A minibinder for the MPN domain-containing protein of Coprobacillus cateniformis

The starting design is a 68-residue helical minibinder that lays its second and third helices against a largely helical patch of the target, an MPN domain-containing protein from Coprobacillus cateniformis. None of these binders has been made or assayed; all structures and effects on binding are computed.

Target sequence: MNKLDRIKEFLINDIHLSKEAEEVVLLIGLDTQLNMTGFFEVSRGSIEESLCVPRDVFKRLLLANASAFVIAHNHPSENPEPSLEDINNARALREASEIMGIKMVDYLIAAGDNIISFKKENIF

Starting design: MTIKEYILSAKNIEEASERFRGKLGENIQAHHDGKITDKEYLEALDKFLDILLLLIVRYPREAAEAAQ

The two are predicted to dock like this:
Amino acid sequence: MNKLDRIKEFLINDIHLSKEAEEVVLLIGLDTQLNMTGFFEVSRGSIEESLCVPRDVFKRLLLANASAFVIAHNHPSENPEPSLEDINNARALREASEIMGIKMVDYLIAAGDNIISFKKENIF
Amino acid sequence: MTIKEYILSAKNIEEASERFRGKLGENIQAHHDGKITDKEYLEALDKFLDILLLLIVRYPREAAEAAQ
């Protein structure tokens, strides 16, 4: 099982991200070998103040000595379809990641028993 | 010249990003080597994150300029 599959399994089997009753956004920091260097809840619920903004994401990543990262969130509705807001947020983070030199490996949506990968869906 | 002025005086986003990563990398290495304290490093990171936000809002400046 590759390291990205381990991250997906961790999110489903240990964190139970798809089972959260609220929308939860998680940030997973990674080293150059894709080992986790940090794990953070960056937002929960419909909290406009807790937008996943690049500043907060990259501060956490720098403090965790991360070389790469994954963003993940759930849809409590179990609808896997990314919203336009989800797509725009992922693209803003990717743009920031290129300036920072910290690789955005993927953006994941957990919905029911499935994880949707933005990288696999060619969204970015 | 300050780090902010150095980075923001770049000709384009590619050069600005290169300057940004270079200066950030110097601070990361200095902290790793014990040449700056944890407090000094945190203060520097906040300044780099301010610069990141400025770089994000600027683009595409060159494309907009050409269209005028």

From helix 2, the binder's Ile13, Phe20, Arg21 and Leu24 cover the target's Ile99, Met100 and Leu62, and Arg21 also hydrogen-bonds to the backbone of target Glu98. Helix 3 lines up Leu42, Leu45, Leu49, Leu52, Leu55 and Ile56 along a mostly nonpolar strip running from the target's Leu63 past Phe58 to Ala96 and Ile99. Beside it, binder Asp46 forms salt bridges with target Arg55 and Lys59, and binder Asp50 with Arg55. All mutations below are in the binder.

Round 1. With S17D, computed binding goes down. Ser17, on helix 2, only grazes the target's Ile99, whereas the aspartate rests against it, and binder Leu24 and Arg61 pick up contacts too. The added contacts do not explain the loss, though a carboxylate may be costly to hold against a hydrocarbon side chain.

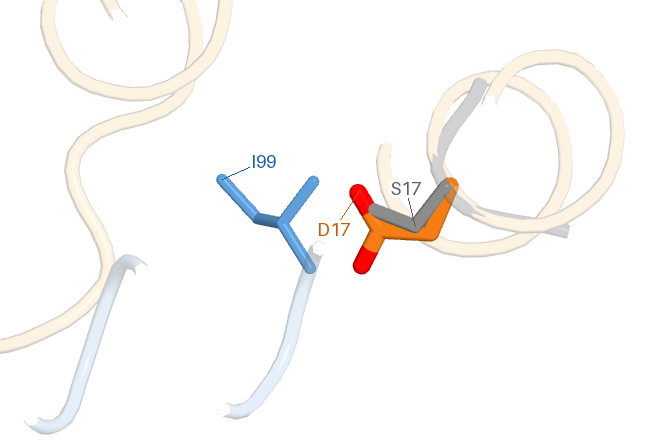
S17D beside target Ile99, with the old side chain in gray, the new one in orange and the target's residues in blue. The close-ups each come from a single predicted structure, whose polar contacts are dashed; the discussion ignores those that don't recur across predictions.

Round 2. L24N, D46A and L53H together are predicted to impair binding severely. Asn24 largely gives up the leucine's contact with target Leu62, Ala46 cannot form the salt bridges to target Arg55 and Lys59, and His53 finds no steady partner. Binder Leu42 also leaves target Leu63. Both nonpolar and charged contacts disappear, so the blame cannot be assigned to one mutation.

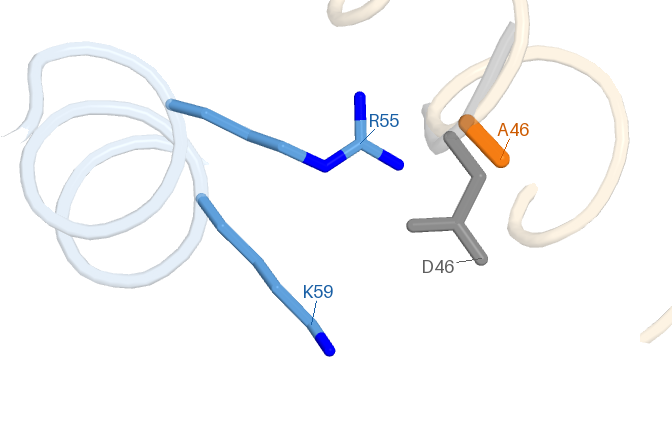
D46A with target Arg55 and Lys59.

Round 3. L53E is predicted to improve binding. Leu53, on helix 3, hardly reaches the target's Arg55, while the glutamate lies along that side chain and forms a salt bridge with it. A long arm with a polar tip probably suits the arginine's guanidinium group better than a leucine does. This becomes the best design so far.

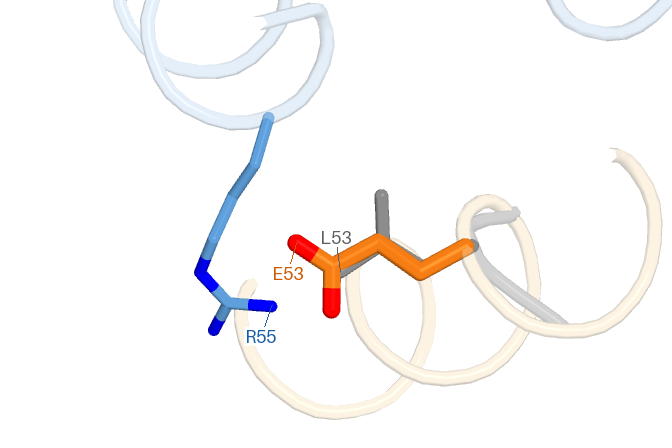
L53E with target Arg55.

Round 4. On adding L52F, Y59K and A63K, computed binding goes up. Phe52 keeps the leucine's contacts with target Ala96, Ile99 and Met100 and extends to Pro54 and Phe58. Farther along helix 3, Tyr59 and Ala63 had no steady partners. Now binder Lys59 lies against target Glu95 and Ile99, hydrogen-bonds to the Glu95 backbone and forms salt bridges with Glu95 and Glu98, while binder Lys63 also pairs with Glu95. Binder Ile13 loses touch with target Ile99. Fuller packing and complementary charge could both contribute, and all three mutations join L53E in the best design so far.

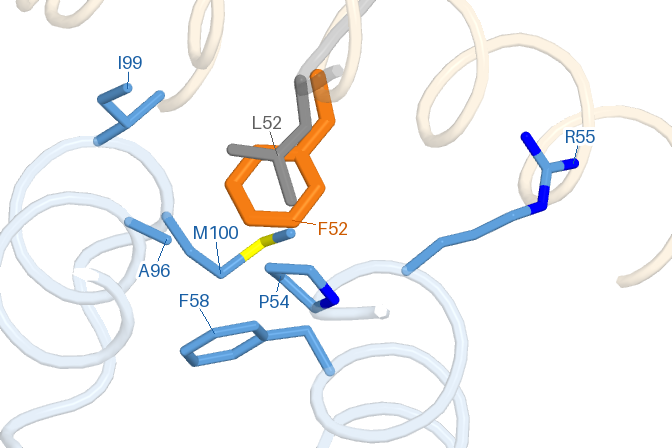
L52F among target Pro54, Arg55, Phe58, Ala96, Ile99 and Met100.

Round 5. L49E, D50N and I56M send computed binding sharply down. Glu49 stays against target Arg55 and Lys59 and adds salt bridges to both, but Asn50 loses its link to Arg55, and Met56 trades target Pro54 for Ile99. Binder Ser17, Arg21 and Leu45 each lose an interaction as well. The new ion pairs may not repay the cost of putting a charge into the leucine strip, although the other two mutations could share responsibility.

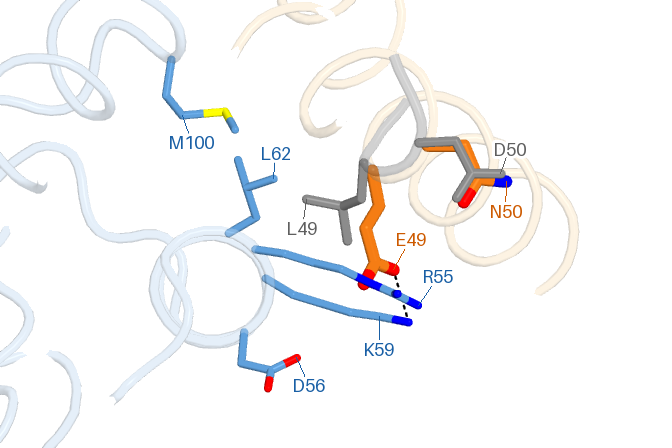
L49E and D50N near target Arg55, Asp56, Lys59, Leu62 and Met100.

Round 6. The combination R21K, F52W and E53D is predicted to impair binding greatly. Lys21 still touches target Ile99 and Met100 but lacks the arginine's hydrogen bonds to the backbone of Glu98 and Ile99. Trp52 keeps all the phenylalanine's partners, adding target Arg55 and a hydrogen bond to the Ala96 backbone. Asp53 retains the salt bridge to Arg55 without lying along it, and binder Leu24 leaves target Leu62. Whatever the larger ring offers, it does not rescue this set.

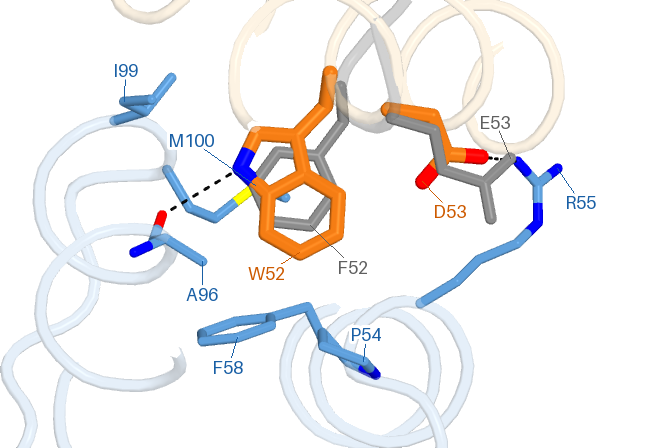
F52W and E53D with target Pro54, Arg55, Phe58, Ala96, Ile99 and Met100.

Round 7. Computed binding goes down steeply with L55W. The tryptophan meets target Ile99 just as the leucine did, but binder Ser17 and Arg21 no longer rest on that residue, and a backbone hydrogen bond to target Arg55 shifts from binder Asp46 to Leu49. The bulky indole probably crowds its neighbours around Ile99.

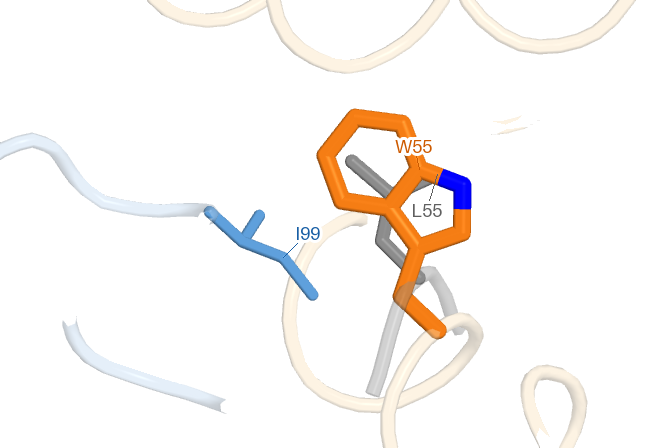
L55W beside target Ile99.

Round 8. L49D is predicted to impair binding drastically. Leu49, in the middle of helix 3, lay against target Arg55 and Lys59, and with aspartate there the binder can no longer be placed reliably. Two basic neighbours might seem to invite an acid, but the leucine probably serves to cover their hydrocarbon stems, which a short, charged side chain does poorly.

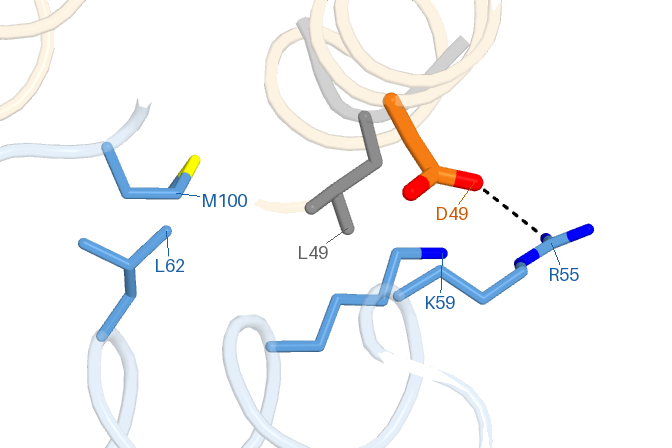
L49D near target Arg55, Lys59, Leu62 and Met100.

Round 9. A44G leaves computed binding essentially unchanged. Neither alanine nor glycine at this helix 3 position makes steady contact with the target, so the interface has little to lose. The mutation is not kept.

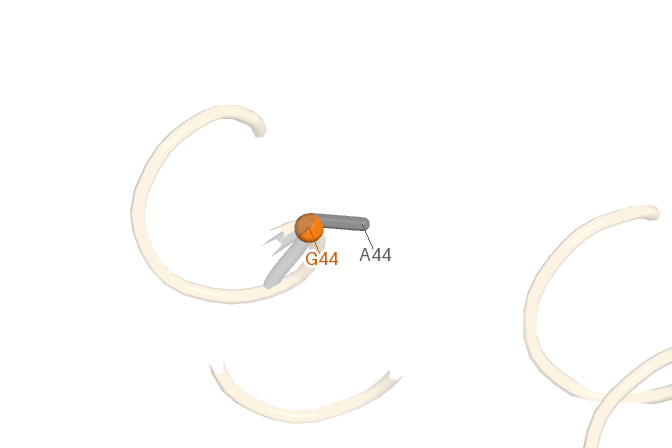
A44G, with no target residue close enough to be drawn.

Round 10. With L49P, F52N and L55V, computed binding goes far down. No dependable binding mode emerges, so the new contacts cannot be read. The original residues covered the centre of the site, from target Arg55 and Lys59 across to Ile99 and Met100. Proline is likely to distort helix 3, and asparagine and valine offer less nonpolar surface than the residues they replace.

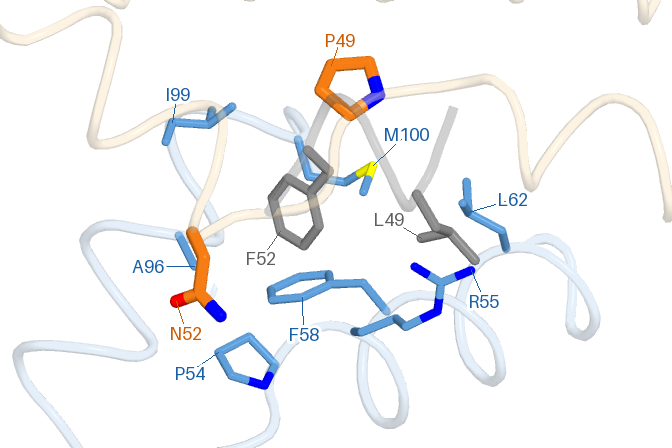
F52N and L49P, laid onto the earlier design's pose, with target Pro54, Arg55, Phe58, Leu62, Ala96, Ile99 and Met100.

Round 11. F20V, K59V and K63E are predicted to impair binding heavily. Val20 scarcely reaches target Met100, which the phenylalanine covered. Val59 gives up the hydrogen bond and salt bridges to the target's Glu95 and Glu98, and Glu63 puts a negative charge next to Glu95. The result is consistent with this acidic edge preferring basic partners, though the loss of the ring may matter too.

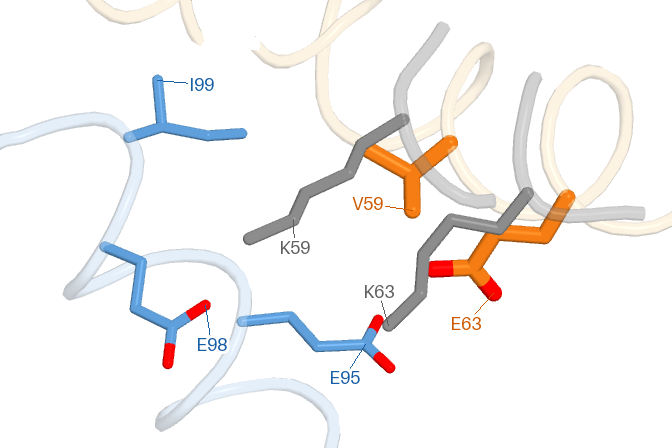
K59V and K63E opposite target Glu95, Glu98 and Ile99.

Round 12. After E53Q, computed binding stays about level. The glutamine lies along target Arg55 as the glutamate did, with a hydrogen bond in place of the salt bridge. This suggests that reach and a polar tip matter more here than formal charge. Glu53 stays in the best design so far.

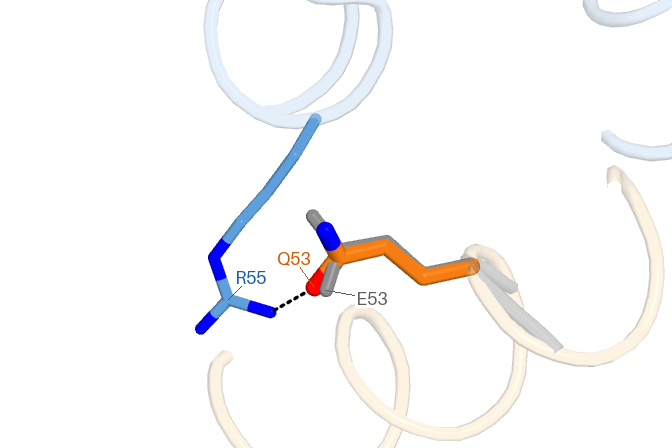
E53Q with target Arg55.

Round 13. Computed binding goes down with S17G, E53L and K63M. Gly17 nearly loses the serine's contact with target Ile99, Leu53 touches target Arg55 without a polar bond, and Met63 abandons the salt bridge to target Glu95. The direction agrees with round 3, where leucine at 53 fared less well than glutamate, but the other two mutations may contribute.

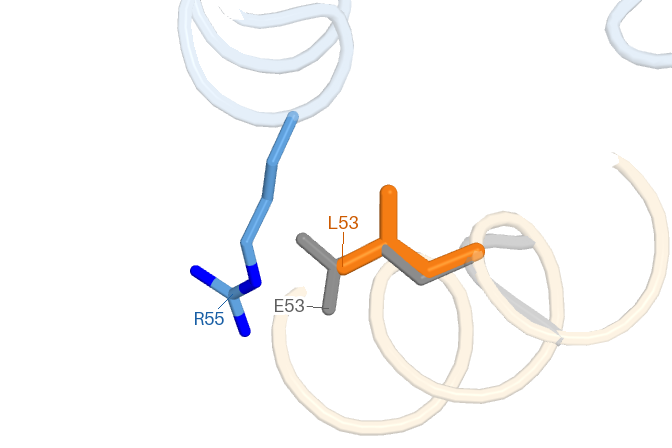
E53L with target Arg55.

Round 14. G22K has no appreciable effect on computed binding. Although it follows Arg21 on helix 2, position 22 has no steady target partner as either glycine or lysine. The glycine is retained.

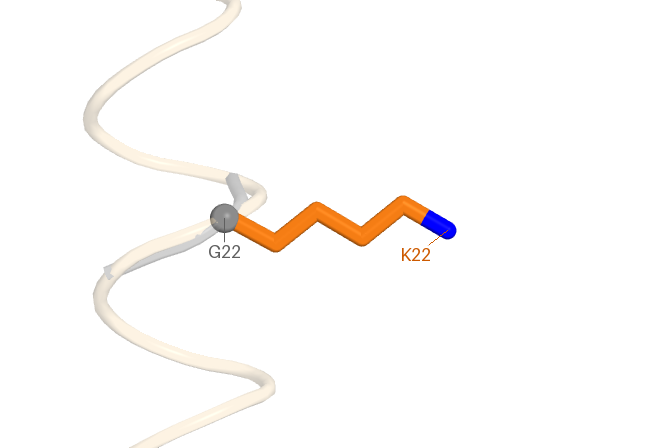
G22K, with no target residue near enough to show.

Round 15. Together, F20A, L45G and E53Q are predicted to impair binding profoundly. The binder's position on the target becomes uncertain. Since E53Q alone was neutral, the likely cause is the removal of Phe20 from target Met100, of Leu45 from target Leu62 and Leu63, or both. Glycine may also destabilize helix 3.

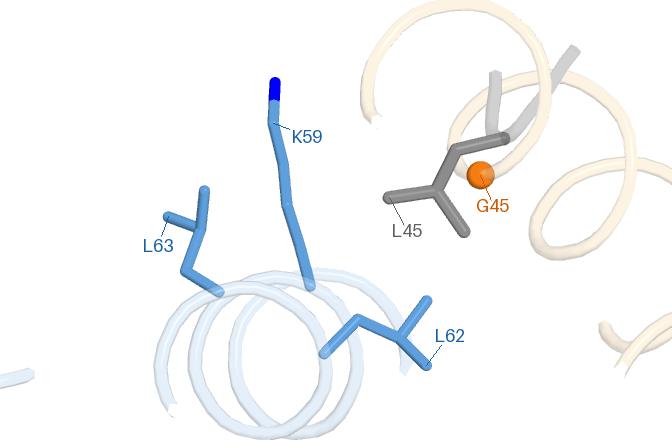
L45G near target Lys59, Leu62 and Leu63.

Round 16. R21Y brings computed binding down by a wide margin. Arg21 lay across target Ile99 and Met100 and hydrogen-bonded to the backbone of Glu98 and Ile99. The tyrosine touches only Gly101 in the adjoining target loop, and binder Ser17 slips off Ile99. Arginine seems well suited to the exposed carbonyls at the end of this target helix, and neither tyrosine nor the lysine of round 6 reproduces its bonds.

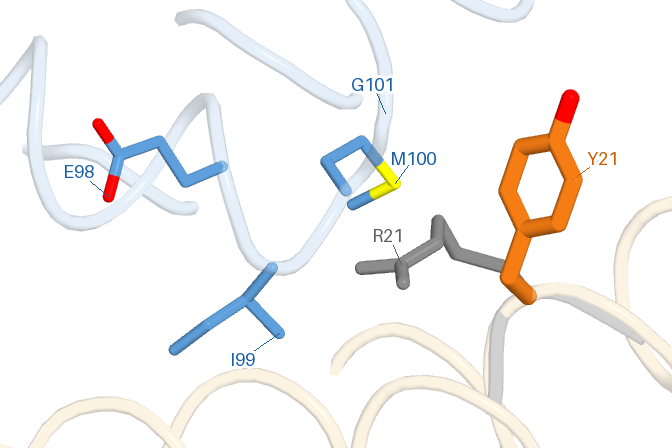
R21Y with target Glu98, Ile99, Met100 and Gly101.

Round 17. F52Y is predicted to impair binding strongly. The tyrosine keeps target Pro54, Ala96, Ile99 and Met100 but loses Phe58. Nearby, binder Ile56 moves from target Pro54 to Ile99, and binder Arg21 loses its hydrogen bond to the Ile99 backbone. The added hydroxyl probably fits badly in this nonpolar pocket and nudges the binder out of position.

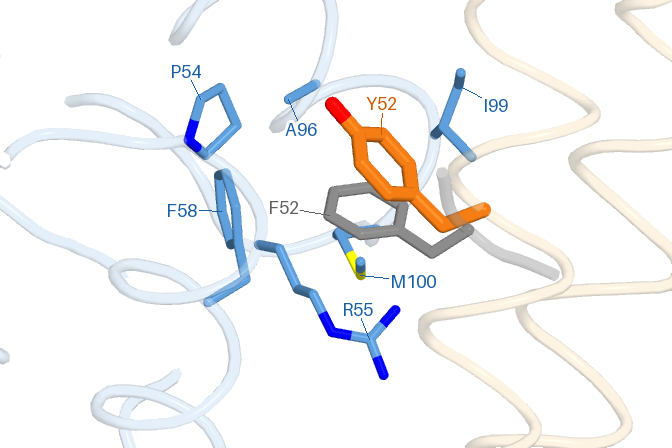
F52Y among target Pro54, Arg55, Phe58, Ala96, Ile99 and Met100.

Round 18. With F52I, computed binding goes down a long way. The isoleucine reaches only target Ile99 and Met100, letting go of Pro54, Phe58 and Ala96, and binder Lys59 loses its hydrogen bond to the target's Glu95 backbone. Being hydrophobic is apparently not enough here; the pocket seems to need the span and flat shape of a phenyl ring.

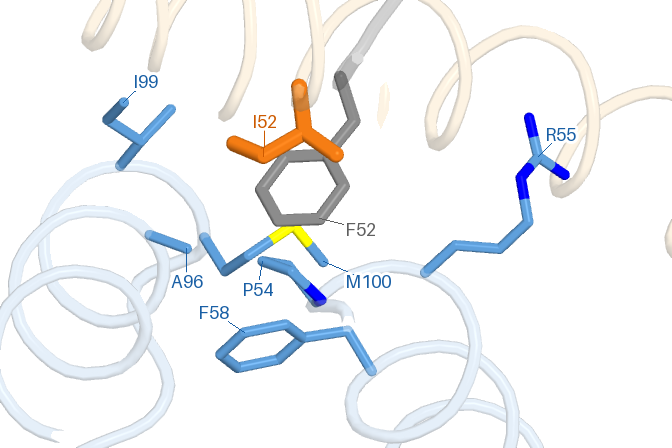
F52I among target Pro54, Arg55, Phe58, Ala96, Ile99 and Met100.

Round 19. F20E, L49I and D50N are predicted to impair binding severely. The model finds no convincing placement for the binder. A charge replaces the ring that covered target Met100, a beta-branched side chain replaces the leucine against target Arg55 and Lys59, and an acidic partner of Arg55 is neutralized. Their separate effects cannot be told apart.

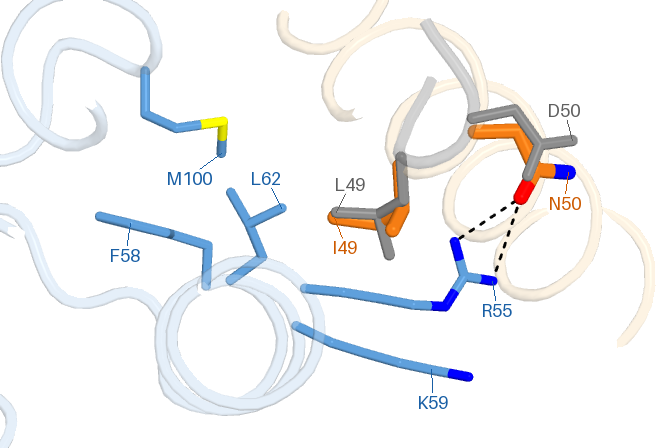
L49I and D50N near target Arg55, Phe58, Lys59, Leu62 and Met100.

The best design overall is the one from round 4, carrying L52F, L53E, Y59K and A63K. Its computed binding is far above that of the starting design, and its interface is predicted with confidence.

Final design: MTIKEYILSAKNIEEASERFRGKLGENIQAHHDGKITDKEYLEALDKFLDIFELLIVRKPREKAEAAQ

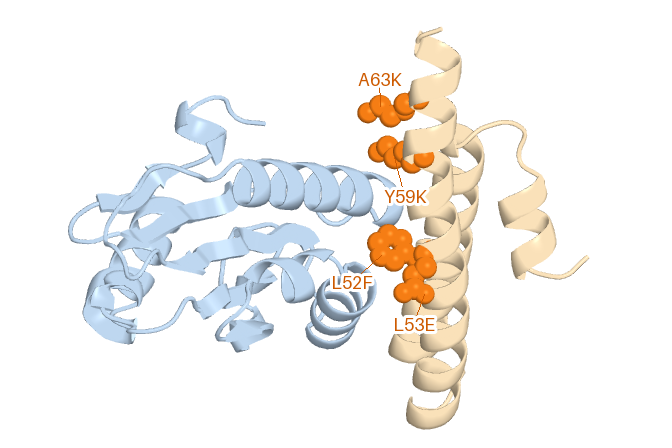
The whole final complex, with the target in pale blue, the binder in pale orange and the side chains that differ from the start as orange spheres.

For this target, the predictions favor a closely fitted nonpolar centre with polar partners on either side. The centre is binder Phe52, in the pocket formed by target Pro54, Phe58, Ala96, Ile99 and Met100, where tyrosine and isoleucine both do much worse. Around it they favor leucine at binder 49, against the stems of target Arg55 and Lys59, and leucine at binder 55, against target Ile99. Binder Phe20, Leu24, Leu45 and Ile56 extend the nonpolar surface and look worth keeping, though they were changed only alongside other residues.

On the target's basic side, the favored arrangement has acids at binder 46 and 50, with glutamate or glutamine at 53 reaching target Arg55. On the acidic side, it has lysines at binder 59 and 63 facing target Glu95, with the first also reaching Glu98, although neither was tested alone. Binder Arg21 is favored for its hydrogen bonds to the target backbone at Glu98 and Ile99. Binder positions 22 and 44 tolerate the changes tried. The predictions argue against acids at binder 17 or 49, extra bulk at 55, a negative charge facing target Glu95, and stripping back the hydrophobic side chains that line helices 2 and 3.